# Tuning a nanobody against a YlxR domain protein

A helical glutamate, met by arginines from separate binder loops, marked the site where a nanobody was modelled on a YlxR domain-containing protein from Micrococcales. Every structure and every verdict on binding below came from computation, with nothing measured by experiment.

Target sequence: MRSAEPGARPPSTPSPEPVTGPVRTCVGCRRTGSRSDLLRVVVTGGGSLEPALVVDAARSLPGRGAWLHPDRRCLELAERRRAFGRSLRHAGPLDPGPIGEYLEAWRG

Starting nanobody: QVQLVESGGGLVQAEGSLRLSCLVSGDVSGIIAMGWYRQAPGKQREFVARIYGSGRTEYADSVRGRFTISKDNSKKTLYLQMGSLQPEDTAVYYCRLLSNYVYWGQGTQVTVSS

In silico complex, binder last:
């Protein structure tokens, strides 16, 4: 009688991603993640005649925020799906350029 | 408060040169990028040039090789050196600063005569 012992296996279920603290949904890819791993994006404050999306890195700017992975693919998905206007409850055009500029500032 | 004040616009003959300046007044921290945009009569505002905090620059294809963006941190001033100007460059030119907010100047008129 032969018994074969299977080789080492990964855990039978992957451990759920440990999430400490609040979770948010990326408006681009629609996956959840820790709030600390996402960028908060808001519509520019003040009396600007041309509203724009900015990254609220310090999480101190007023108003409704949307959450985005710091990834160009997520930015592209959010634009294609027009997710920022819906998520931020903003009618009319929104310039996503400042988000792209934020992401580029760190590439050197 | 933060203000952007453009200067250096005016009337210039085709093939001429101008240098635009944008003075940043007030306290601003965390500058991500500064740049120039323009709006010609009957057209939408368009990107011209951008400089990042790292010093890296980007240009619209229509101005590459003719325009040079630069900054002087000690004078808190952004520049646009415009050469080989053509009538199609006629527009109001706007300075823009990106930090936690987007700031715009009031614009300076550039008119290129043939």
């Amino acid at each position: 009688m032969r018994s074969a012992e299977p080789g080492a296996r990964p855990p039978s279920t992957p451990s759920p991603e440990p999430v400490t603290g609040p979770v948010r949904t990326c408006v681009g890819c629609r996956r959840t993640g820790s709030r600390s791993d996402l960028l908060r994006v808001v519509v520019t404050g003040g009396g600007s005649l041309e509203p724009a999306l900015v990254v609220d890195a310090a999480r101190s700017l007023p108003g409704r925020g949307a959450w985005l992975h710091p990834d160009r693919r997520c930015l592209e998905l959010a634009e294609r799906r027009r997710a920022f206007g819906r998520s931020l409850r903003h009618a009319g055009p929104l310039d996503p350029g400042p988000i792209g500029e934020y992401l580029e500032a760190w590439r050197g | 408060q933060v203000q952007l004040v453009e200067s250096g616009g005016g009337l210039v003959q085709a093939e001429g040169s101008l240098r635009l300046s944008c003075l940043v007044s007030g306290d601003v921290s965390g500058i991500i990028a500064m740049g120039w945009y323009r709006q010609a009569p009957g057209k939408q505002r368009e990107f011209v040039a951008r400089i990042y905090g790292s010093g890296r620059t980007e240009y619209a294809d229509s101005v590459r090789g003719r325009f040079t963006i630069s900054k002087d941190n000690s004078k808190k001033t952004l520049y646009l050196q415009m050469g080989s100007l053509q009538p199609e460059d006629t527009a109001v030119y706007y300075c823009r600063l990106l930090s936690n907010y987007v700031y715009w100047g009031q614009g300076t008129q550039v008119t290129v005569s043939s």

Residues are numbered sequentially along each chain, not by an antibody scheme. The glutamate was target E101, which formed salt bridges with binder R50 in CDR2 and R96 in CDR3. On the same helix, target P98, Y102, E104 and A105 met binder I32, Y52, R56 and L98. The rest of CDR3 reached toward the target's strands and loops, around T44 and L61.

Each step introduced a pair of mutations into the template, meaning the best design so far, and was judged against it.

## CDR2 and the acidic helix

The Y52L+N100I variant showed greatly reduced predicted binding to the target. Binder Y52 had rested against target E101, E104 and A105, while N100 in CDR3 had grazed V54, V55 and L61. The variant could not be placed reliably, so its new contacts were unknown. Trading a flat ring for a smaller, branched leucine may have left the helix poorly covered, but either mutation could have been responsible. The starting design remained the template.

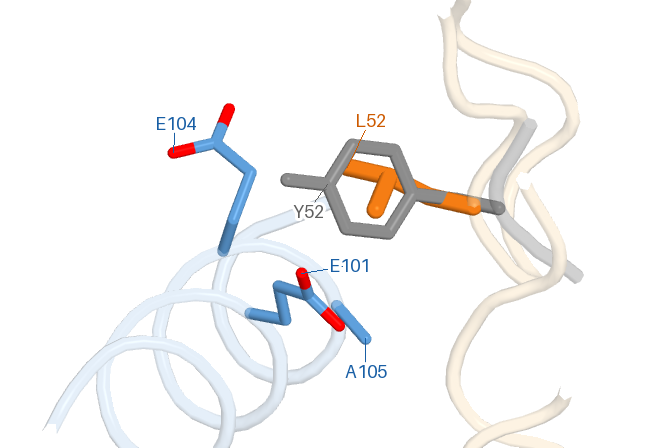
Binder Y52L beside target E101, E104 and A105, with the old side chain gray, the new one orange and target residues blue. These views use one predicted model apiece and draw its polar contacts as dashes; some don't hold up in repeat predictions, and the text doesn't count them.

Seemingly, the Y52F+E58K variant's predicted affinity was higher than the template's. Binder E58 had sat near target E104, where like charges would repel, and K58 formed a salt bridge there instead. F52 lacked the tyrosine hydroxyl and lost contact with E101, but kept its ring against E104 and A105. In CDR3, N100 replaced Y101 against target L61. The charge reversal offered the simplest explanation, although it was not tested alone. Both mutations were carried forward in the new template.

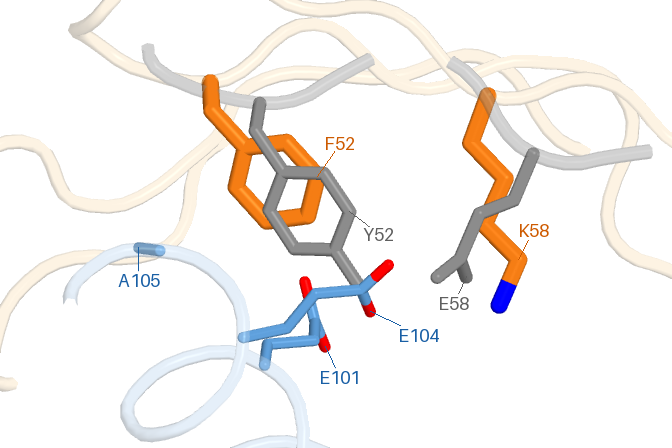
Binder Y52F+E58K with target E101, E104 and A105.

For R50Y+L98R, the predicted effect on target binding was strongly unfavorable. Binder R50 had lain along target E101 and paired with its charge, and L98 had covered P98 and E101. The mutations removed that arginine and put another in place of the nonpolar leucine, and no dependable model of the complex emerged. Keeping the same net charge was evidently not enough, and the template was retained.

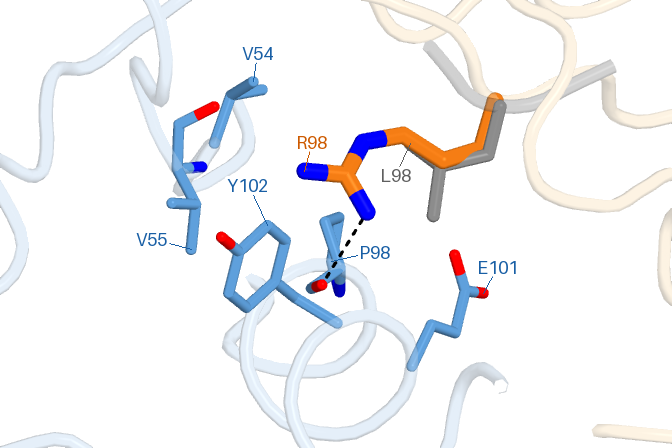
Binder L98R among target V54, V55, P98, E101 and Y102.

## The rim of the site

G30P+Y101F was predicted to strongly disfavor complex formation. Binder Y101 had touched target T44 and hydrogen-bonded to the backbone of G45. F101 kept the T44 contact but, having no hydroxyl, lost the bond. In CDR1, P30 gave up the faint contact G30 had with target A4, and framework R45 came away from target L49. The missing bond and a stiffer CDR1 were both plausible costs, and neither mutation was kept.

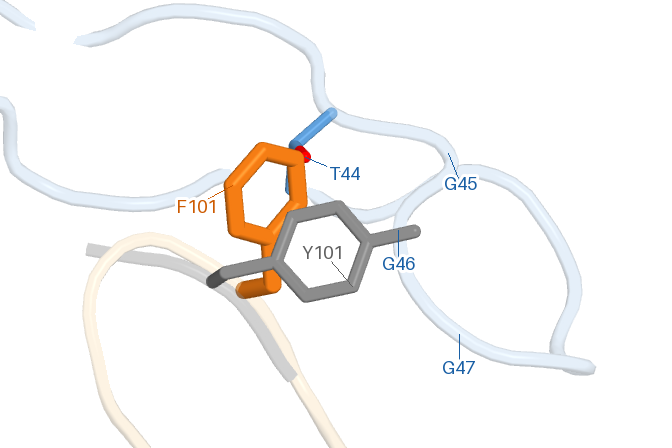
Binder Y101F next to target T44, G45, G46 and G47.

The next step examined M34H+R56N, which diminished predicted binding. Binder R56 had held target E104 through both a salt bridge and a backbone hydrogen bond, and M34 had touched the target's N-terminal M1. Neither replacement kept a consistent contact. Asparagine, short and neutral, probably could not reproduce the arginine's grip, though H34 may have shared the blame. The template stood.

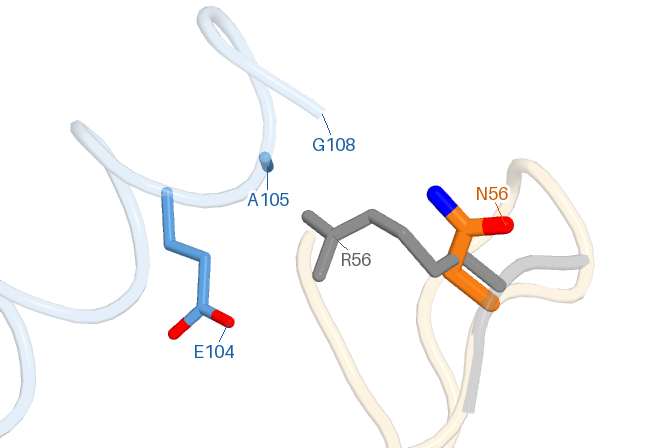
Binder R56N near target E104, A105 and G108.

## CDR3 and its neighbors between helix and strands

The A33D+N100V variant showed sharply reduced binding in the prediction, and was set aside. Binder A33 had just reached target E101, so aspartate there would bring a negative charge toward another. Valine replaced the polar N100, which lay against target L61, with a side chain that branches close to the backbone. The binding geometry was too uncertain to tell which change mattered.

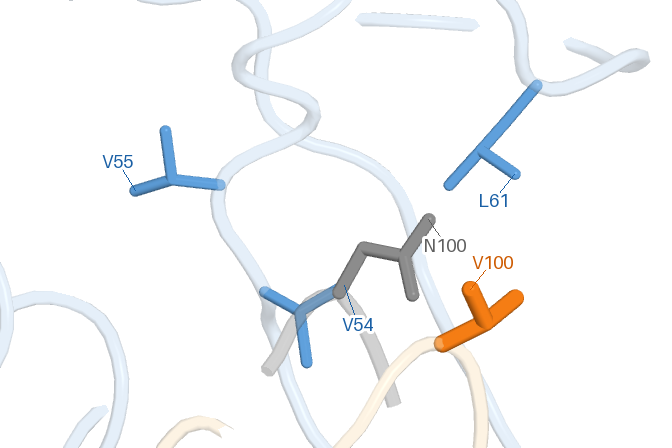
Binder N100V facing target V54, V55 and L61.

Compared with the template, the L98I+V102A variant seemed to have far lower computed affinity. Binder L98 had fitted against target P98 and E101, while V102 had lightly brushed T44, A52, V54 and P98. Both mutations preserved nonpolar character, yet the variant found no credible placement and was dropped. Isoleucine moves the branch point and alanine removes bulk, so shape may have mattered here as well as hydrophobicity.

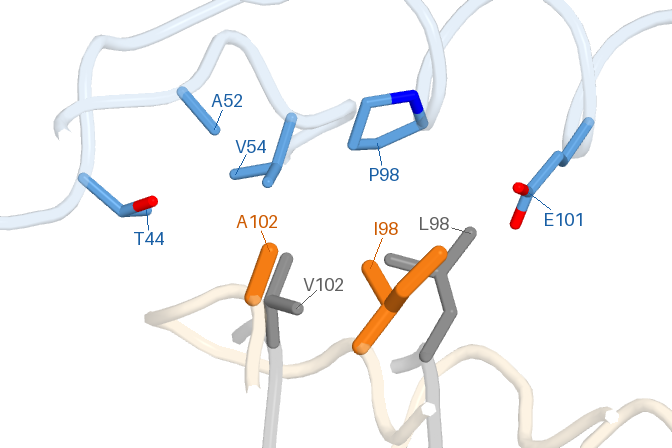
Binder L98I+V102A with target T44, A52, V54, P98 and E101.

I32V+V102Y was computed to be highly unfavorable for binding. Binder I32 in CDR1 had leaned on target A4 and Y102, and valine shortened it by one carbon. At binder position 102, tyrosine introduced a much larger side chain between the target's strands and P98. Crowding was conceivable, but without a trustworthy model it remained a guess. The template did not change.

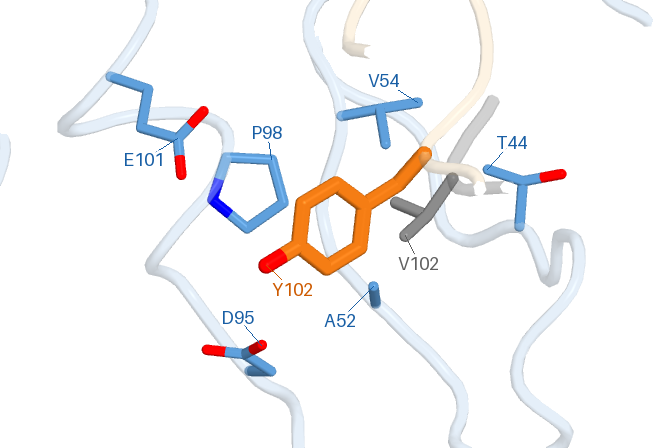
Binder V102Y amid target T44, A52, V54, D95, P98 and E101.

## The side chains around E101

R50S+F52L likely disfavored complex formation, by a wide predicted margin. Binder S50 lost both the salt bridge and the close contact that R50 had made with target E101, and L52 touched E104 but no longer A105. The nanobody shifted, bringing I32 against E101 while breaking the bond from R56 to the E104 backbone. Framework R45 and W104 also left target L49. Shrinking these neighboring side chains apparently disturbed contacts well beyond their own, and the pair was discarded.

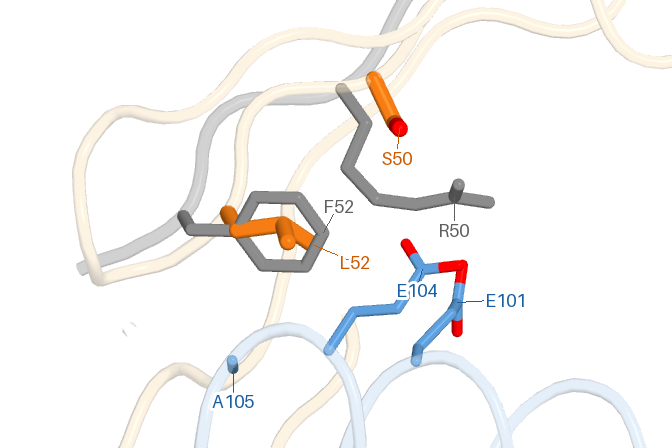
Binder R50S+F52L opposite target E101, E104 and A105.

With F52W+N100S, modelled binding was greatly diminished. Binder F52 had covered target E104 and A105, and N100 had adjoined L61. The variant's position on the target could not be resolved. Tryptophan may have been too bulky for the helix surface, or serine too small for the CDR3 site. The template kept its phenylalanine and asparagine.

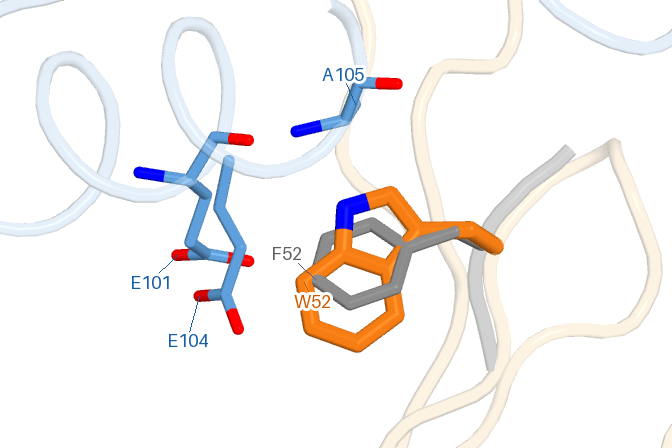
Binder F52W beside target E101, E104 and A105, with the variant laid onto the template's pose.

The R96Y+N100F variant showed much weaker predicted binding and was not adopted. Tyrosine removed the charge with which binder R96 had bridged to target E101, while phenylalanine put a large ring where N100 had met L61. No convincing complex formed in the model. The result was consistent with E101 needing its CDR3 arginine, although F100 could also have caused the decline.

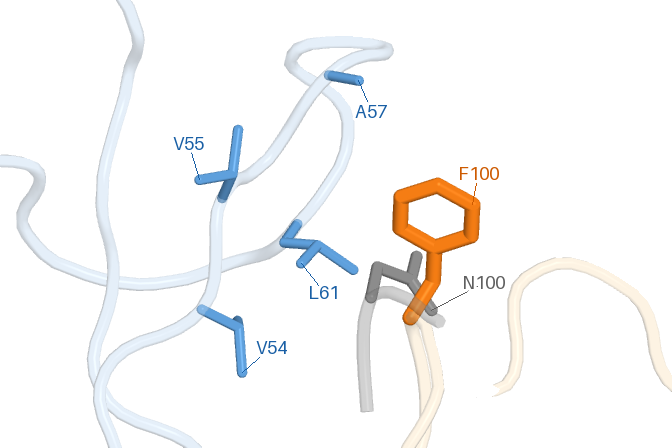
Binder N100F near target V54, V55, A57 and L61.

## The N-terminus and the strand-side surface

Relative to the template, the affinity expected for I31K+N100S was much lower. Binder I31 had nestled against target M1 and R2, with a backbone-to-backbone hydrogen bond to A4. K31 held none of these contacts, perhaps because a positive side chain was ill-suited to a methionine and an arginine. S100 still touched target L61, but the nanobody moved, and framework R45 and W104 lost target L49. The visible local damage pointed toward I31K without clearing N100S, and neither advanced.

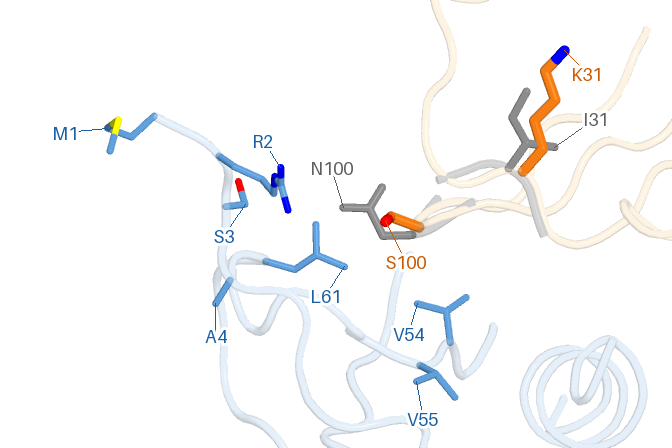
Binder I31K+N100S with target M1, R2, S3, A4, V54, V55 and L61.

The prediction for R50K+Y101T was unfavorable. Binder K50 preserved the salt bridge with target E101 but lost the arginine's snug side-chain contact. T101 stayed against target T44 and hydrogen-bonded to it, while giving up the tyrosine's bond to G45. Framework R45 again parted from target L49. These partial substitutes may have explained why the decline was milder than in most steps, but the template still prevailed.

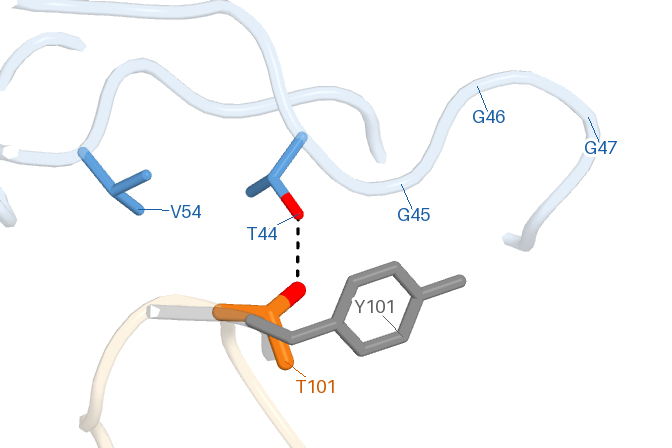
Binder Y101T beside target T44, G45, G46, G47 and V54.

K58Y+V102H was expected to disfavor complex formation heavily. Tyrosine removed the salt bridge from binder K58 to target E104. Histidine placed a polar ring where V102 had skimmed the largely nonpolar patch of target T44, A52, V54 and P98. The model gave no reliable arrangement from which to separate these effects, and the template was kept.

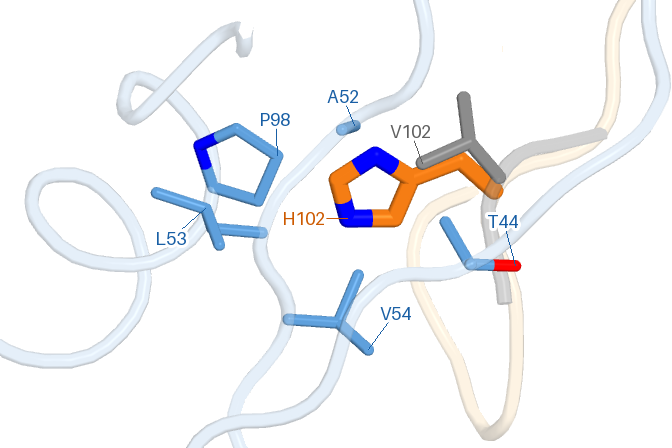
Binder V102H near target T44, A52, L53, V54 and P98, with the variant superimposed on the template's pose.

## Along the helix and its flanks

Here I32V+S54N was examined, and it enhanced predicted binding. Binder S54 had made no lasting contact, whereas the longer N54 hydrogen-bonded to the backbone of target A105. V32 kept target Y102 and exchanged A4 for E101, while binder V102 settled against target A52. In return, framework R45 and W104 lost target L49, and binder R56 came near the like-charged target R107.

The new hydrogen bond was a plausible source of the gain, though neither mutation was isolated. Because I32V was tolerated here, V102Y became the likelier cause of their earlier joint loss. Both I32V and S54N entered the new template.

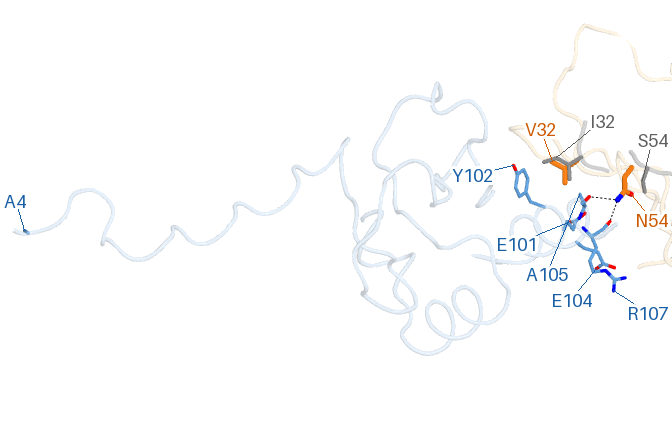
Binder I32V+S54N with target A4, E101, Y102, E104, A105 and R107.

The G30N+A33S variant showed essentially unchanged predicted binding. Binder N30 brushed target R2, where glycine had no stable partner, and S33 turned alanine's slight contact with target E101 into a hydrogen bond. Binder R56 also no longer sat near target R107. These changes looked helpful, and the contacts did not explain the lack of a gain. The template stayed as it was.

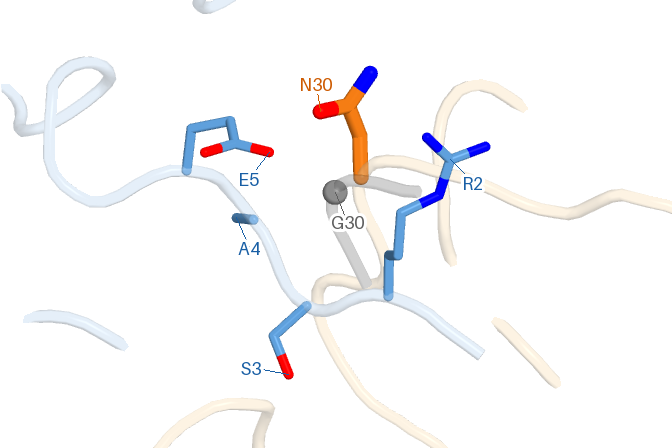
Binder G30N next to target R2, S3, A4 and E5.

Seemingly, R56K+N100Y had far lower predicted affinity than the template. Binder R56 had engaged both the charge and the backbone of target E104 while lying against R107. N100 had touched target L61 and formed a backbone hydrogen bond with T44. The variant could not be positioned with any certainty and was rejected. Lysine may have been unable to match arginine's broader hydrogen bonding, or tyrosine may have crowded CDR3.

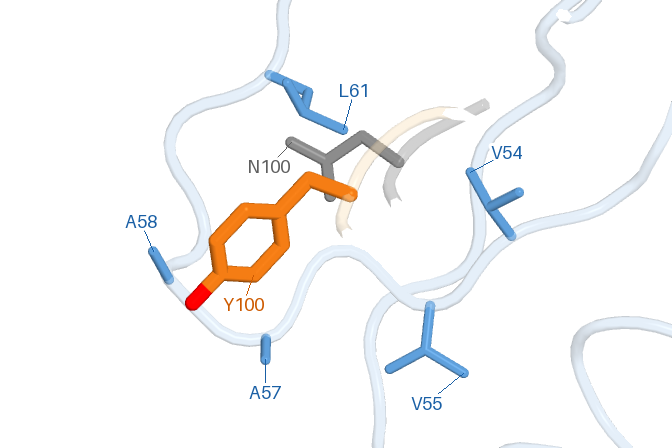
Binder N100Y facing target V54, V55, A57, A58 and L61.

## What the target asked of a binder

The best design carried I32V+Y52F+S54N+E58K. Its predicted binding was far better than that of the starting nanobody, and its interface was modelled with moderate confidence.

Final nanobody: QVQLVESGGGLVQAEGSLRLSCLVSGDVSGIVAMGWYRQAPGKQREFVARIFGNGRTKYADSVRGRFTISKDNSKKTLYLQMGSLQPEDTAVYYCRLLSNYVYWGQGTQVTVSS

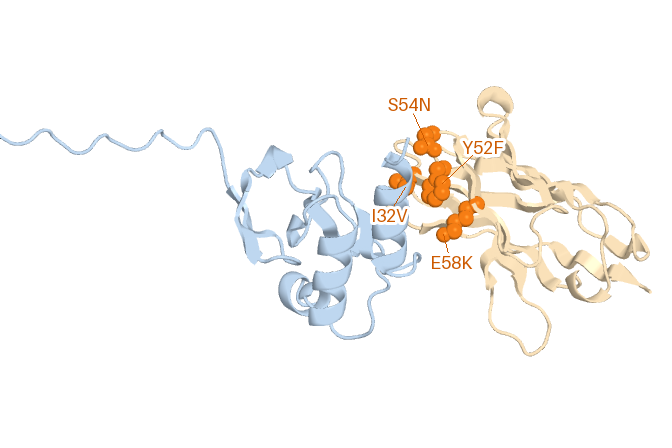
The whole final complex, with the target pale blue, the binder pale orange and the side chains that differ from the start as orange spheres.

The predictions favored positive charge facing the acidic helix, with binder R50 and R96 at target E101 and binder R56 at target E104. Lysine at binder position 58 was part of an improvement, although its salt bridge was not among the final model's main contacts. Around those charges, the favored residues were a phenylalanine at 52 over target E101, E104 and A105, an asparagine at 54 to reach the A105 backbone, a valine at 32 against target Y102, and a leucine at 98 against target P98.

On the strand side, the predictions favored keeping binder N100 by target T44 and L61, Y101 across T44, G45 and L49, and a compact V102 against A52. Binder Y103 on target L49 and a hydrogen bond from W104 to target E50 completed that edge.

The changes to avoid were replacing the helix-facing arginines, even with lysine, putting acids near the target's glutamates, swapping the ring at binder 52 for leucine or tryptophan, placing lysine at 31, and remodelling CDR3 at 98 or 100 to 102. Since every mutation came with a partner, these remained inferences from pairs rather than verdicts on single residues.